Biochemist: Which surface of the target, an isochorismatase from Gammaproteobacteria, does this 67-residue minibinder cover?

The target sequence is: MNKALIAIDFINDIVDAKGKIPSCAEQVKTHRVIDKANLAISWARNQHIPVIFVKVGFQDNYFAQPKHSPIFGKADQFGALNLSGWGTEFHCDLDVQPHDSVVIKPRVNPFYNTSLDAMLRANKIEQLYFCGVSTSWAIQSAVRDAHDRDYQVHLITDACASHSYEDHQASLAMLERLVTPHLAEEL

The starting binder is: MRLTLEEGFRLARDDREVRELMRGHIDWMWVYAIVNQILDRDPDVSPEEALRRVRERIREMRREDER

Predicted starting complex, target first:
Amino acid sequence: MNKALIAIDFINDIVDAKGKIPSCAEQVKTHRVIDKANLAISWARNQHIPVIFVKVGFQDNYFAQPKHSPIFGKADQFGALNLSGWGTEFHCDLDVQPHDSVVIKPRVNPFYNTSLDAMLRANKIEQLYFCGVSTSWAIQSAVRDAHDRDYQVHLITDACASHSYEDHQASLAMLERLVTPHLAEEL
Amino acid sequence: MRLTLEEGFRLARDDREVRELMRGHIDWMWVYAIVNQILDRDPDVSPEEALRRVRERIREMRREDER
């Protein structure tokens, strides 16, 4: 069955200490999550598995920002998640290559109002390997949505993080019924 | 003995006024953004002053939502 590796929201605003909303930066650093993601990416490249990078963001005018959202409603006030800025660039240590597909999502869920499902179906992808941040939000939504689209879902658990290790573990526990878990080194 | 981002986040989460202002309106991820800005501008801020500034910023954000 055709496979894809999907790396979600490893962008500076979220995972770099200098970012605008660095809620995952400490956990990503402490648990070497980018290094684990790069192991998974290397595995995918060696197996000729496509790697898809996902980022969340808004244009300079923030017209797509839902102003009353508890999640997104303050982004413009902080200049956060601006697609023209450093904050939505991928973390400098992440192994992004020019030929990799990039999906820009307007919300938490990488399937919501994006071309992700179309890309996967066009390439007859049936197995998805997720890594990224946060385990509690974007990963949670991606796994559940992918399951409901009839994908086989794999989760690279040490290549994910949340704002705390406790929330990360709680999210993994909720998802354990839906995923085949992996450690990046064991792929 | 500088206040860390994580300590500032927990201080805000434990504060009753902050919890009440944020409930249903502002996600806790924005407390990280607020504390980070405070520490960037004033790395030696006391916990008490940091919390006061967090409360003030969240009140301002709530007033802007009501416009």

Structural biologist: It mainly covers two stretches of the target, a loop around Ile21 and Pro22, and a loop and helix running from Pro70 through Lys74 to Phe78. The binder's third helix lies against both. All the structures are computed models, and the binding outcomes are predictions from them, not measurements.

Biochemist: The first trial gives the binder lysine in place of Tyr32 and glycine in place of Glu64. What happens?

Structural biologist: This is expected to be a weaker binder than the start, which stays the best design so far. Tyr32 rests against target Ser23 and His163, and Glu64 hydrogen-bonds to target Gln77. The variant cannot be placed reliably on the target, so blaming the loss of these contacts is only an inference.

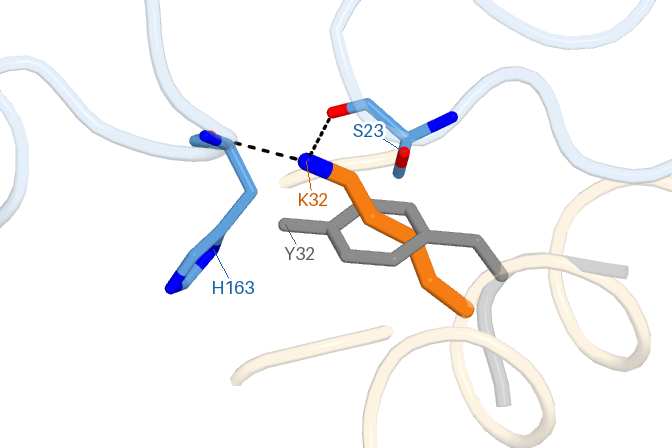
Lysine in place of binder Tyr32, with the old side chain gray, the new one orange, and target Ser23 and His163 blue. These views use one predicted model apiece and draw its polar contacts as dashes; only those that persist from model to model count as bonds in the text.

Biochemist: What about isoleucine in place of Met29 and glutamate in place of Gln37?

Structural biologist: A much stronger binder is expected, and both swaps carry forward. In the third helix, Ile29 keeps methionine's contact with target Ile21 but not Ile71, while Glu37 lies against target Phe78 as glutamine does. Binder Glu64 loses its hydrogen bond. The less flexible isoleucine may suit the nonpolar Ile21, but neither swap can be credited alone.

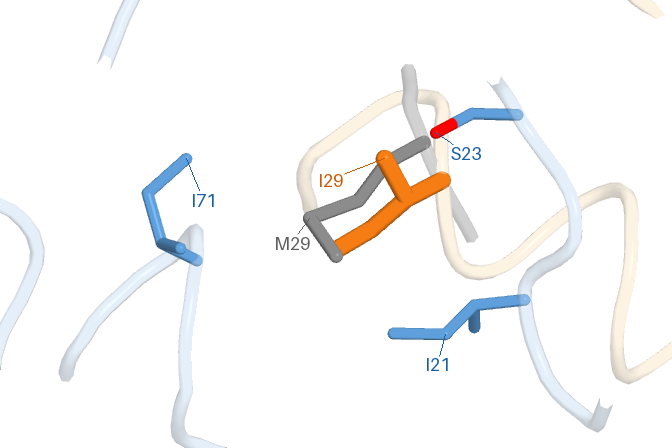
Isoleucine in place of binder Met29, with target Ile21, Ser23 and Ile71.

Biochemist: And methionine in place of Ile26, with glutamine in place of Asn36?

Structural biologist: That is expected to be a weaker binder than the best design so far. In the binder's loop, Met26 preserves the contact with target Lys74. However, Asn36's hydrogen bond to the target Gly19 backbone disappears, and Gln36 only grazes Ala17 and Gly19, which may contribute.

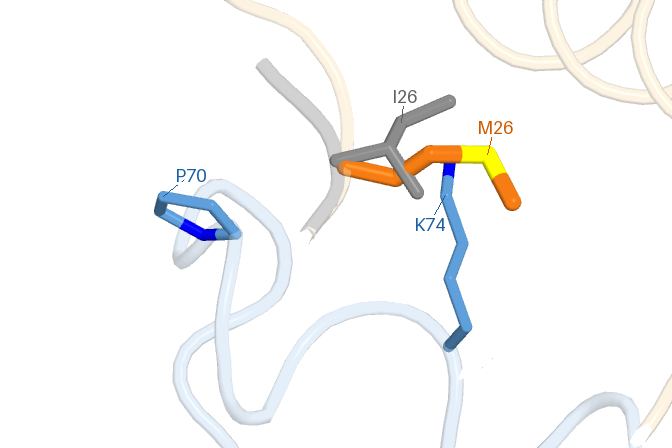
Methionine in place of binder Ile26, with target Pro70 and Lys74.

Biochemist: How do asparagine in place of Ile29 and isoleucine in place of Trp30 fare?

Structural biologist: The prediction is a weaker binder. Trp30 spans both target stretches, from Ile21 to Phe78, and hydrogen-bonds to the backbone of Pro70 and Ile71. The smaller Ile30 reaches only target Lys74 and Phe78. Asn29 trades packing against target Ile21 for a hydrogen bond to the Ile71 backbone, probably too little compensation.

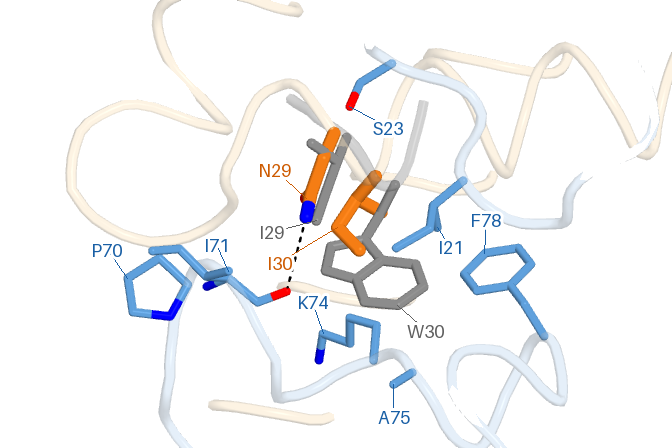
Isoleucine in place of binder Trp30 and asparagine in place of Ile29, with target Ile21, Ile71, Lys74 and Phe78.

Biochemist: What comes of phenylalanine in place of Arg10 and leucine in place of Ile29?

Structural biologist: This pair is expected to make a much weaker binder. Neither residue at position 10 contacts the target steadily, and Leu29 still meets target Ile21. Binder Leu5 loses its contact with target Pro22, hinting at a shifted first helix, but the contacts hardly explain so large a drop.

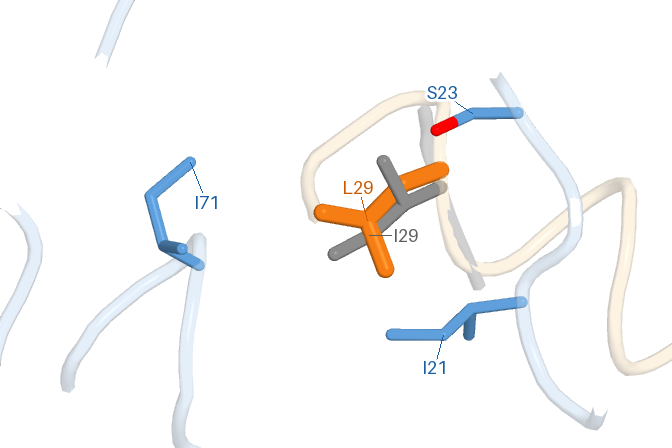
Leucine in place of binder Ile29, with target Ile21, Ser23 and Ile71.

Biochemist: Next is valine in place of Leu5, with glycine in place of His25.

Structural biologist: It is expected to be a stronger binder and becomes the best design so far. Val5 keeps the contact with target Pro22, and position 25 still only brushes target Pro70. Binder Trp30 gains target Phe72 and binder Met61 gains Phe78, although Ile26 leaves target Lys74 and binder Asp27 and Trp30 each lose a hydrogen bond. A smaller side chain or a more flexible loop may let the binder settle differently.

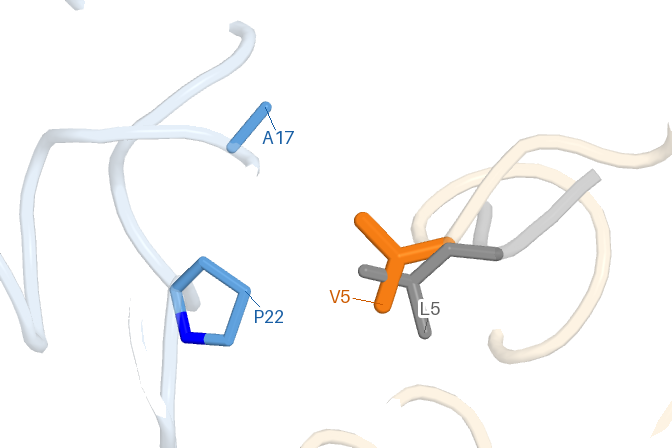
Valine in place of binder Leu5, with target Ala17 and Pro22.

Biochemist: What of glutamine in place of Gly25 and tryptophan in place of Ala33?

Structural biologist: A much weaker binder is predicted. Gly25 scarcely meets the target, whereas Ala33 sits directly against target Phe78, where a bulky indole may not fit. That remains a guess, because the variant has no dependable modelled position.

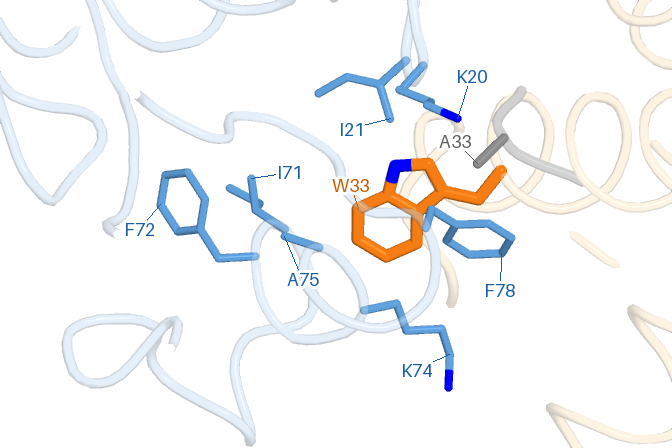
Tryptophan in place of binder Ala33, with target Ile21, Phe72 and Phe78.

Biochemist: Suppose we have glutamine in place of Asn36 and leucine in place of Met61.

Structural biologist: Then the design is expected to be a much stronger binder, and both swaps stay. Asn36 hydrogen-bonds to the target backbone at Gly19, while the longer Gln36 reaches Ala17 too and leans on Lys18. In the fourth helix, Leu61 retains the contacts with target Lys74 and Phe78, and binder Ile26 regains Lys74. Glutamine makes no such bonds in the earlier trial with Met26, so its value seems to depend on its surroundings.

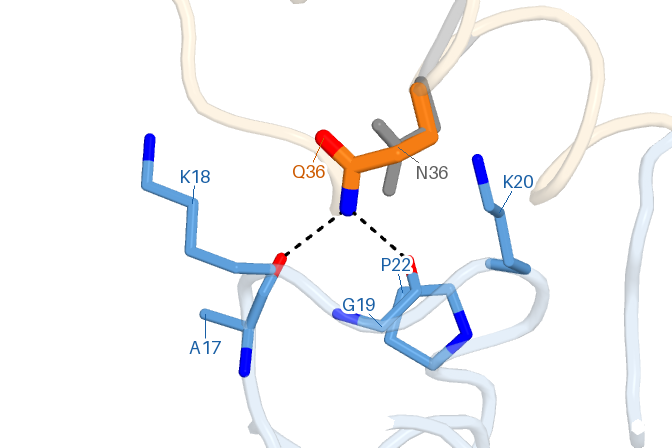
Glutamine in place of binder Asn36, with target Ala17, Lys18 and Gly19.

Biochemist: How about isoleucine in place of Glu37 and glutamate in place of Asp65?

Structural biologist: The expectation is a much weaker binder. Ile37 still touches target Phe78, and Glu65 keeps the salt bridge to target Lys74. But binder Arg57 and Leu61 both lose Phe78, suggesting that packing around this ring is disturbed.

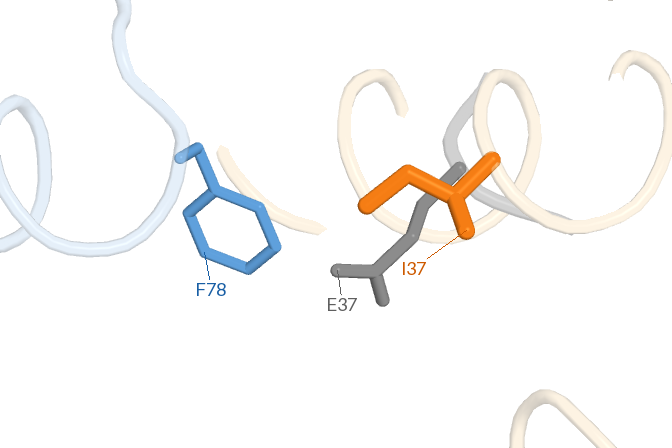
Isoleucine in place of binder Glu37, with target Phe78.

Biochemist: And isoleucine in place of Val5, with leucine in place of Ile34?

Structural biologist: That too is expected to be a much weaker binder. Unlike valine, Ile5 only skims target Pro22, while Leu34 maintains contact with target Phe78. Binder Gln36 loses target Lys18, and binder Arg57 loses Phe78. These losses may outweigh binder Asp27's restored contacts with target Pro70 and Ile71.

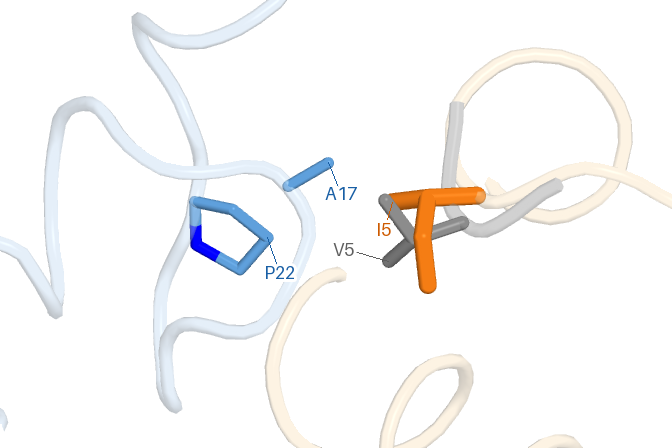
Isoleucine in place of binder Val5, with target Ala17 and Pro22.

Biochemist: What follows from glutamate in place of Trp30 and valine in place of Ile34?

Structural biologist: A much weaker binder is expected. Val34 stays against target Phe78, but Glu30 exchanges tryptophan's broad packing and hydrogen bond for contact with target Lys74 alone, including a salt bridge. Binder Asp40 gains a salt bridge to target Lys20, and binder Arg10 loses one to target Glu26. Charge pairing apparently cannot replace the large ring.

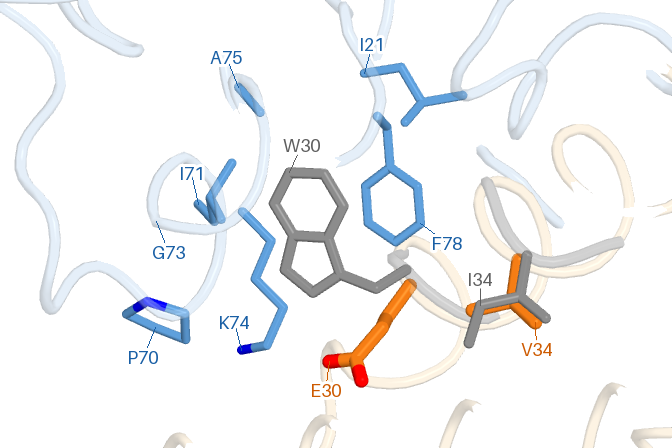
Glutamate in place of binder Trp30 and valine in place of Ile34, with target Ile21, Ile71, Lys74 and Phe78.

Biochemist: Now take tryptophan in place of Tyr32 and methionine in place of Gln36.

Structural biologist: The result is predicted to be a weaker binder. Trp32 covers target Ile21, Pro22 and Ser23 just as tyrosine does. Met36 touches target Lys18 and Pro22 but has no side-chain amide to bond with the backbone of Ala17 and Gly19, a plausible cost.

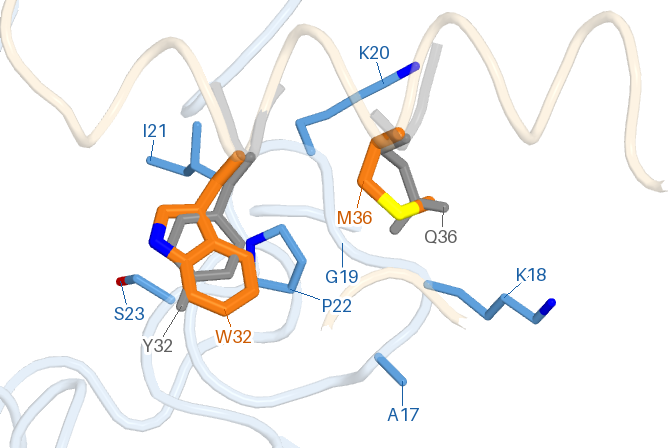
Methionine in place of binder Gln36 and tryptophan in place of Tyr32, with target Ala17 through Ser23.

Biochemist: What happens with leucine in place of both Val5 and Ile29?

Structural biologist: It is expected to be a much weaker binder. The leucines still meet target Pro22 and Ile21, respectively. Yet binder Tyr32 loses Ile21, and Gln36 loses its bond to target Ala17 and its contact with Lys18. Side-chain shape here may govern how neighbors meet the target loop.

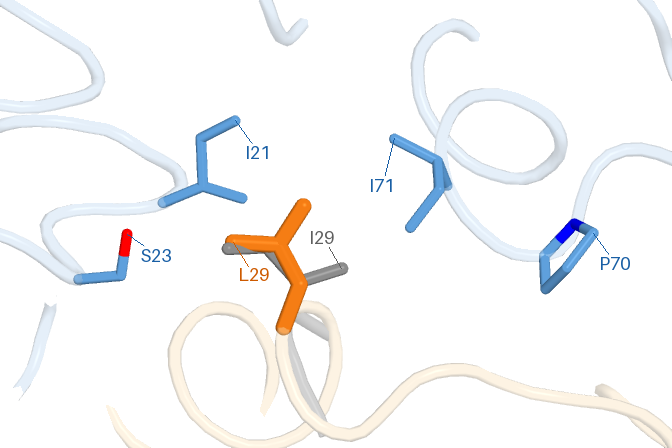
Leucine in place of binder Ile29, with target Ile21, Ser23, Pro70 and Ile71.

Biochemist: And glycine in place of Leu61, with asparagine in place of Glu64?

Structural biologist: The models point to a weaker binder. Gly61 gives up the packing against target Lys74 and Phe78, and may also loosen the helix. Asn64 loses only a marginal contact with target Gln77. New contacts from binder Trp28 to target Ser23 and His163 seem not to compensate.

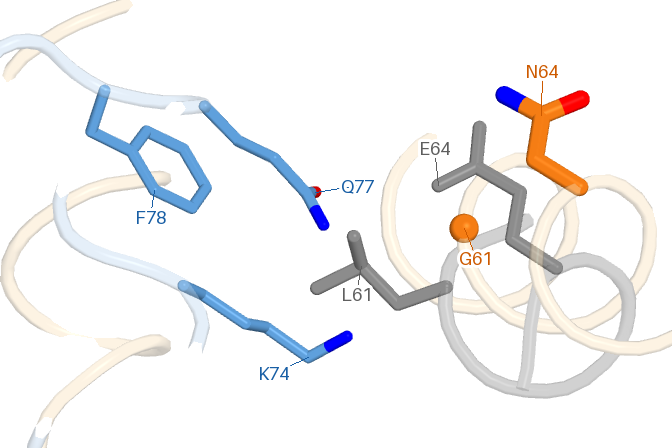
Glycine in place of binder Leu61 and asparagine in place of Glu64, with target Lys74, Gln77 and Phe78.

Biochemist: How does leucine in place of Asp27 do alongside serine in place of Glu64?

Structural biologist: Together they are expected to give a much weaker binder. Leu27 keeps target Pro70 and adds Ile71, while position 64 remains at the fringe of target Gln77. The contacts do not explain the drop.

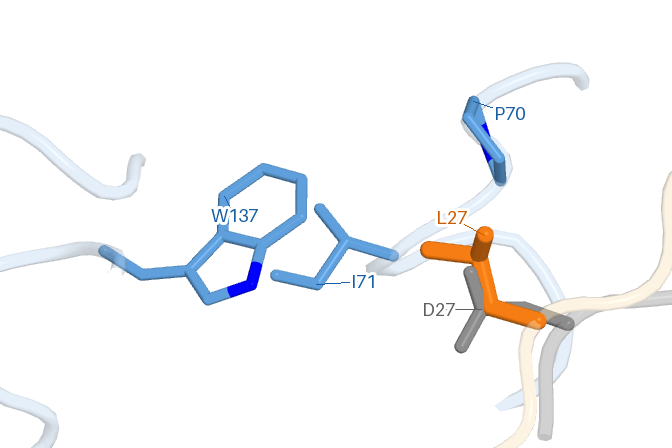
Leucine in place of binder Asp27, with target Pro70, Ile71 and Trp137.

Biochemist: What about asparagine in place of Asp27 and tyrosine in place of Asp65?

Structural biologist: A weaker binder is expected. Asn27 lies against target Pro70 as aspartate does, but the uncharged Tyr65 hardly reaches target Lys74. The missing salt bridge is a possible cause.

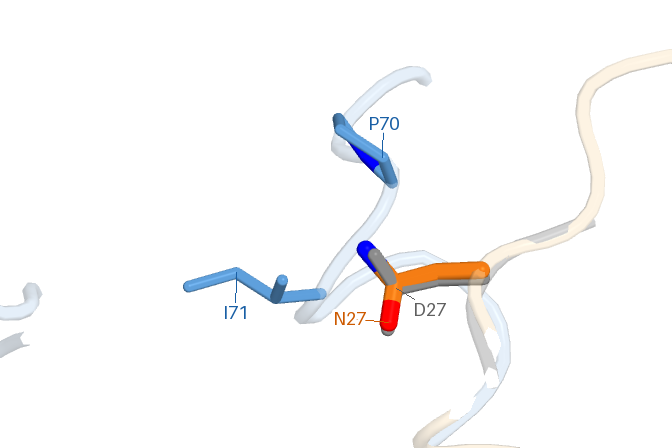
Asparagine in place of binder Asp27, with target Pro70 and Ile71.

Biochemist: And leucine in place of Val5, with serine in place of Asp27?

Structural biologist: This is predicted to be a much weaker binder. Leu5 and Ser27 retain target Pro22 and Pro70, respectively. However, binder Arg10 loses its salt bridge to target Glu26, and binder Tyr32 loses target Ile21. That second loss accompanies both returns to Leu5, so its extra bulk may be involved.

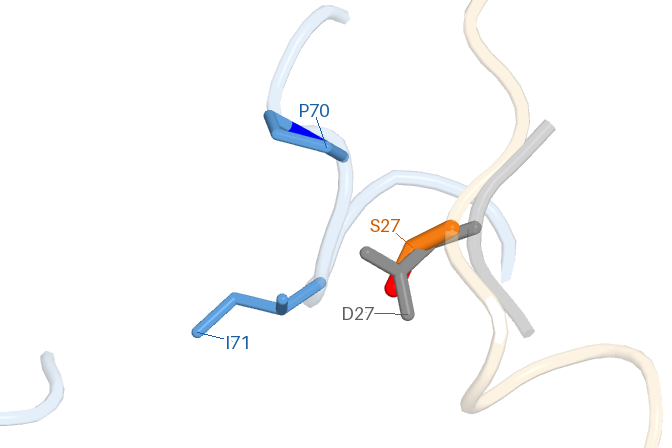
Serine in place of binder Asp27, with target Pro70 and Ile71.

Biochemist: What do arginine in place of Ile29 and valine in place of Leu61 give?

Structural biologist: They are expected to give a much weaker binder. Position 29, now charged, moves from target Ile21 to Ile71. The shorter Val61 keeps target Lys74 but misses Phe78, and binder Ile26 comes away from Lys74. Poorer nonpolar packing on both target stretches is a likely reason.

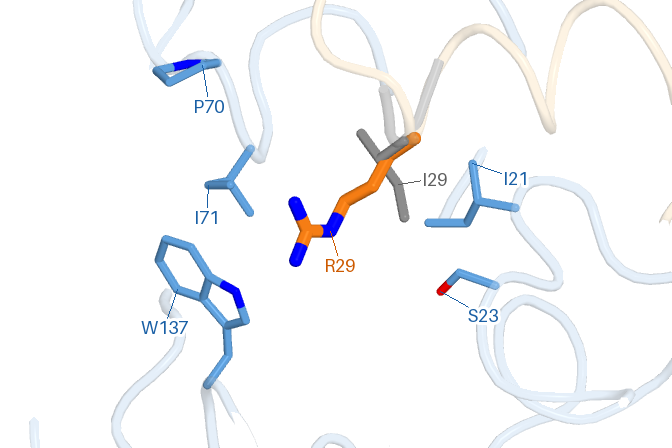
Arginine in place of binder Ile29, with target Ile21, Ile71 and Trp137.

Biochemist: Which design is best overall?

Structural biologist: The one carrying Val5, Gly25, Ile29, Gln36, Glu37 and Leu61. It is expected to be a much stronger binder than the start, and its interface is modelled with confidence.

Its sequence is: MRLTVEEGFRLARDDREVRELMRGGIDWIWVYAIVQEILDRDPDVSPEEALRRVRERIRELRREDER

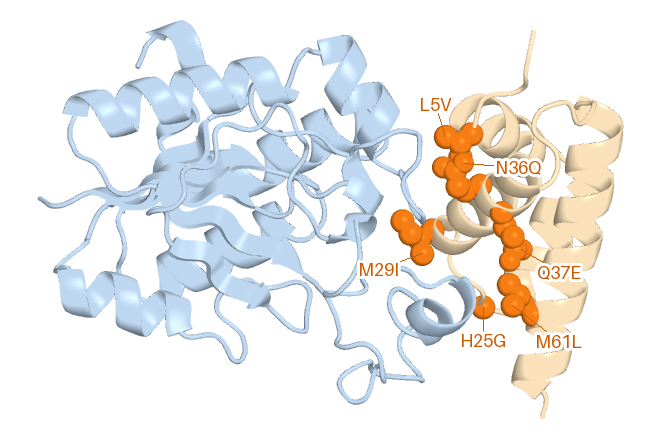
The final complex, with the target pale blue, the binder pale orange and side chains that differ from the start as orange spheres.

Biochemist: So what does this target want from a binder?

Structural biologist: The predictions favor a large aromatic, Trp30, bridging the two target stretches. Along the target loop from Ala17 to Ser23, they favor the binder's beta-branched Val5 and Ile29, aromatic Tyr32, and a Gln36 amide that reaches the backbone. Target Phe78 is best surrounded by the binder's small Ala33, nonpolar Ile34 and Leu61, and the long side chains of Glu37 and Arg57. Binder Asp65 and Arg10 supply opposite charges for target Lys74 and Glu26, and the favored binder loop has Gly25 and Asp27.

The predictions argue against shrinking binder positions 30 or 61, adding bulk at 5 or 33, putting leucine or a polar residue at 29, or removing the amide at 36 or the acids at 27 and 65. Because the swaps come in pairs, each single preference is an inference.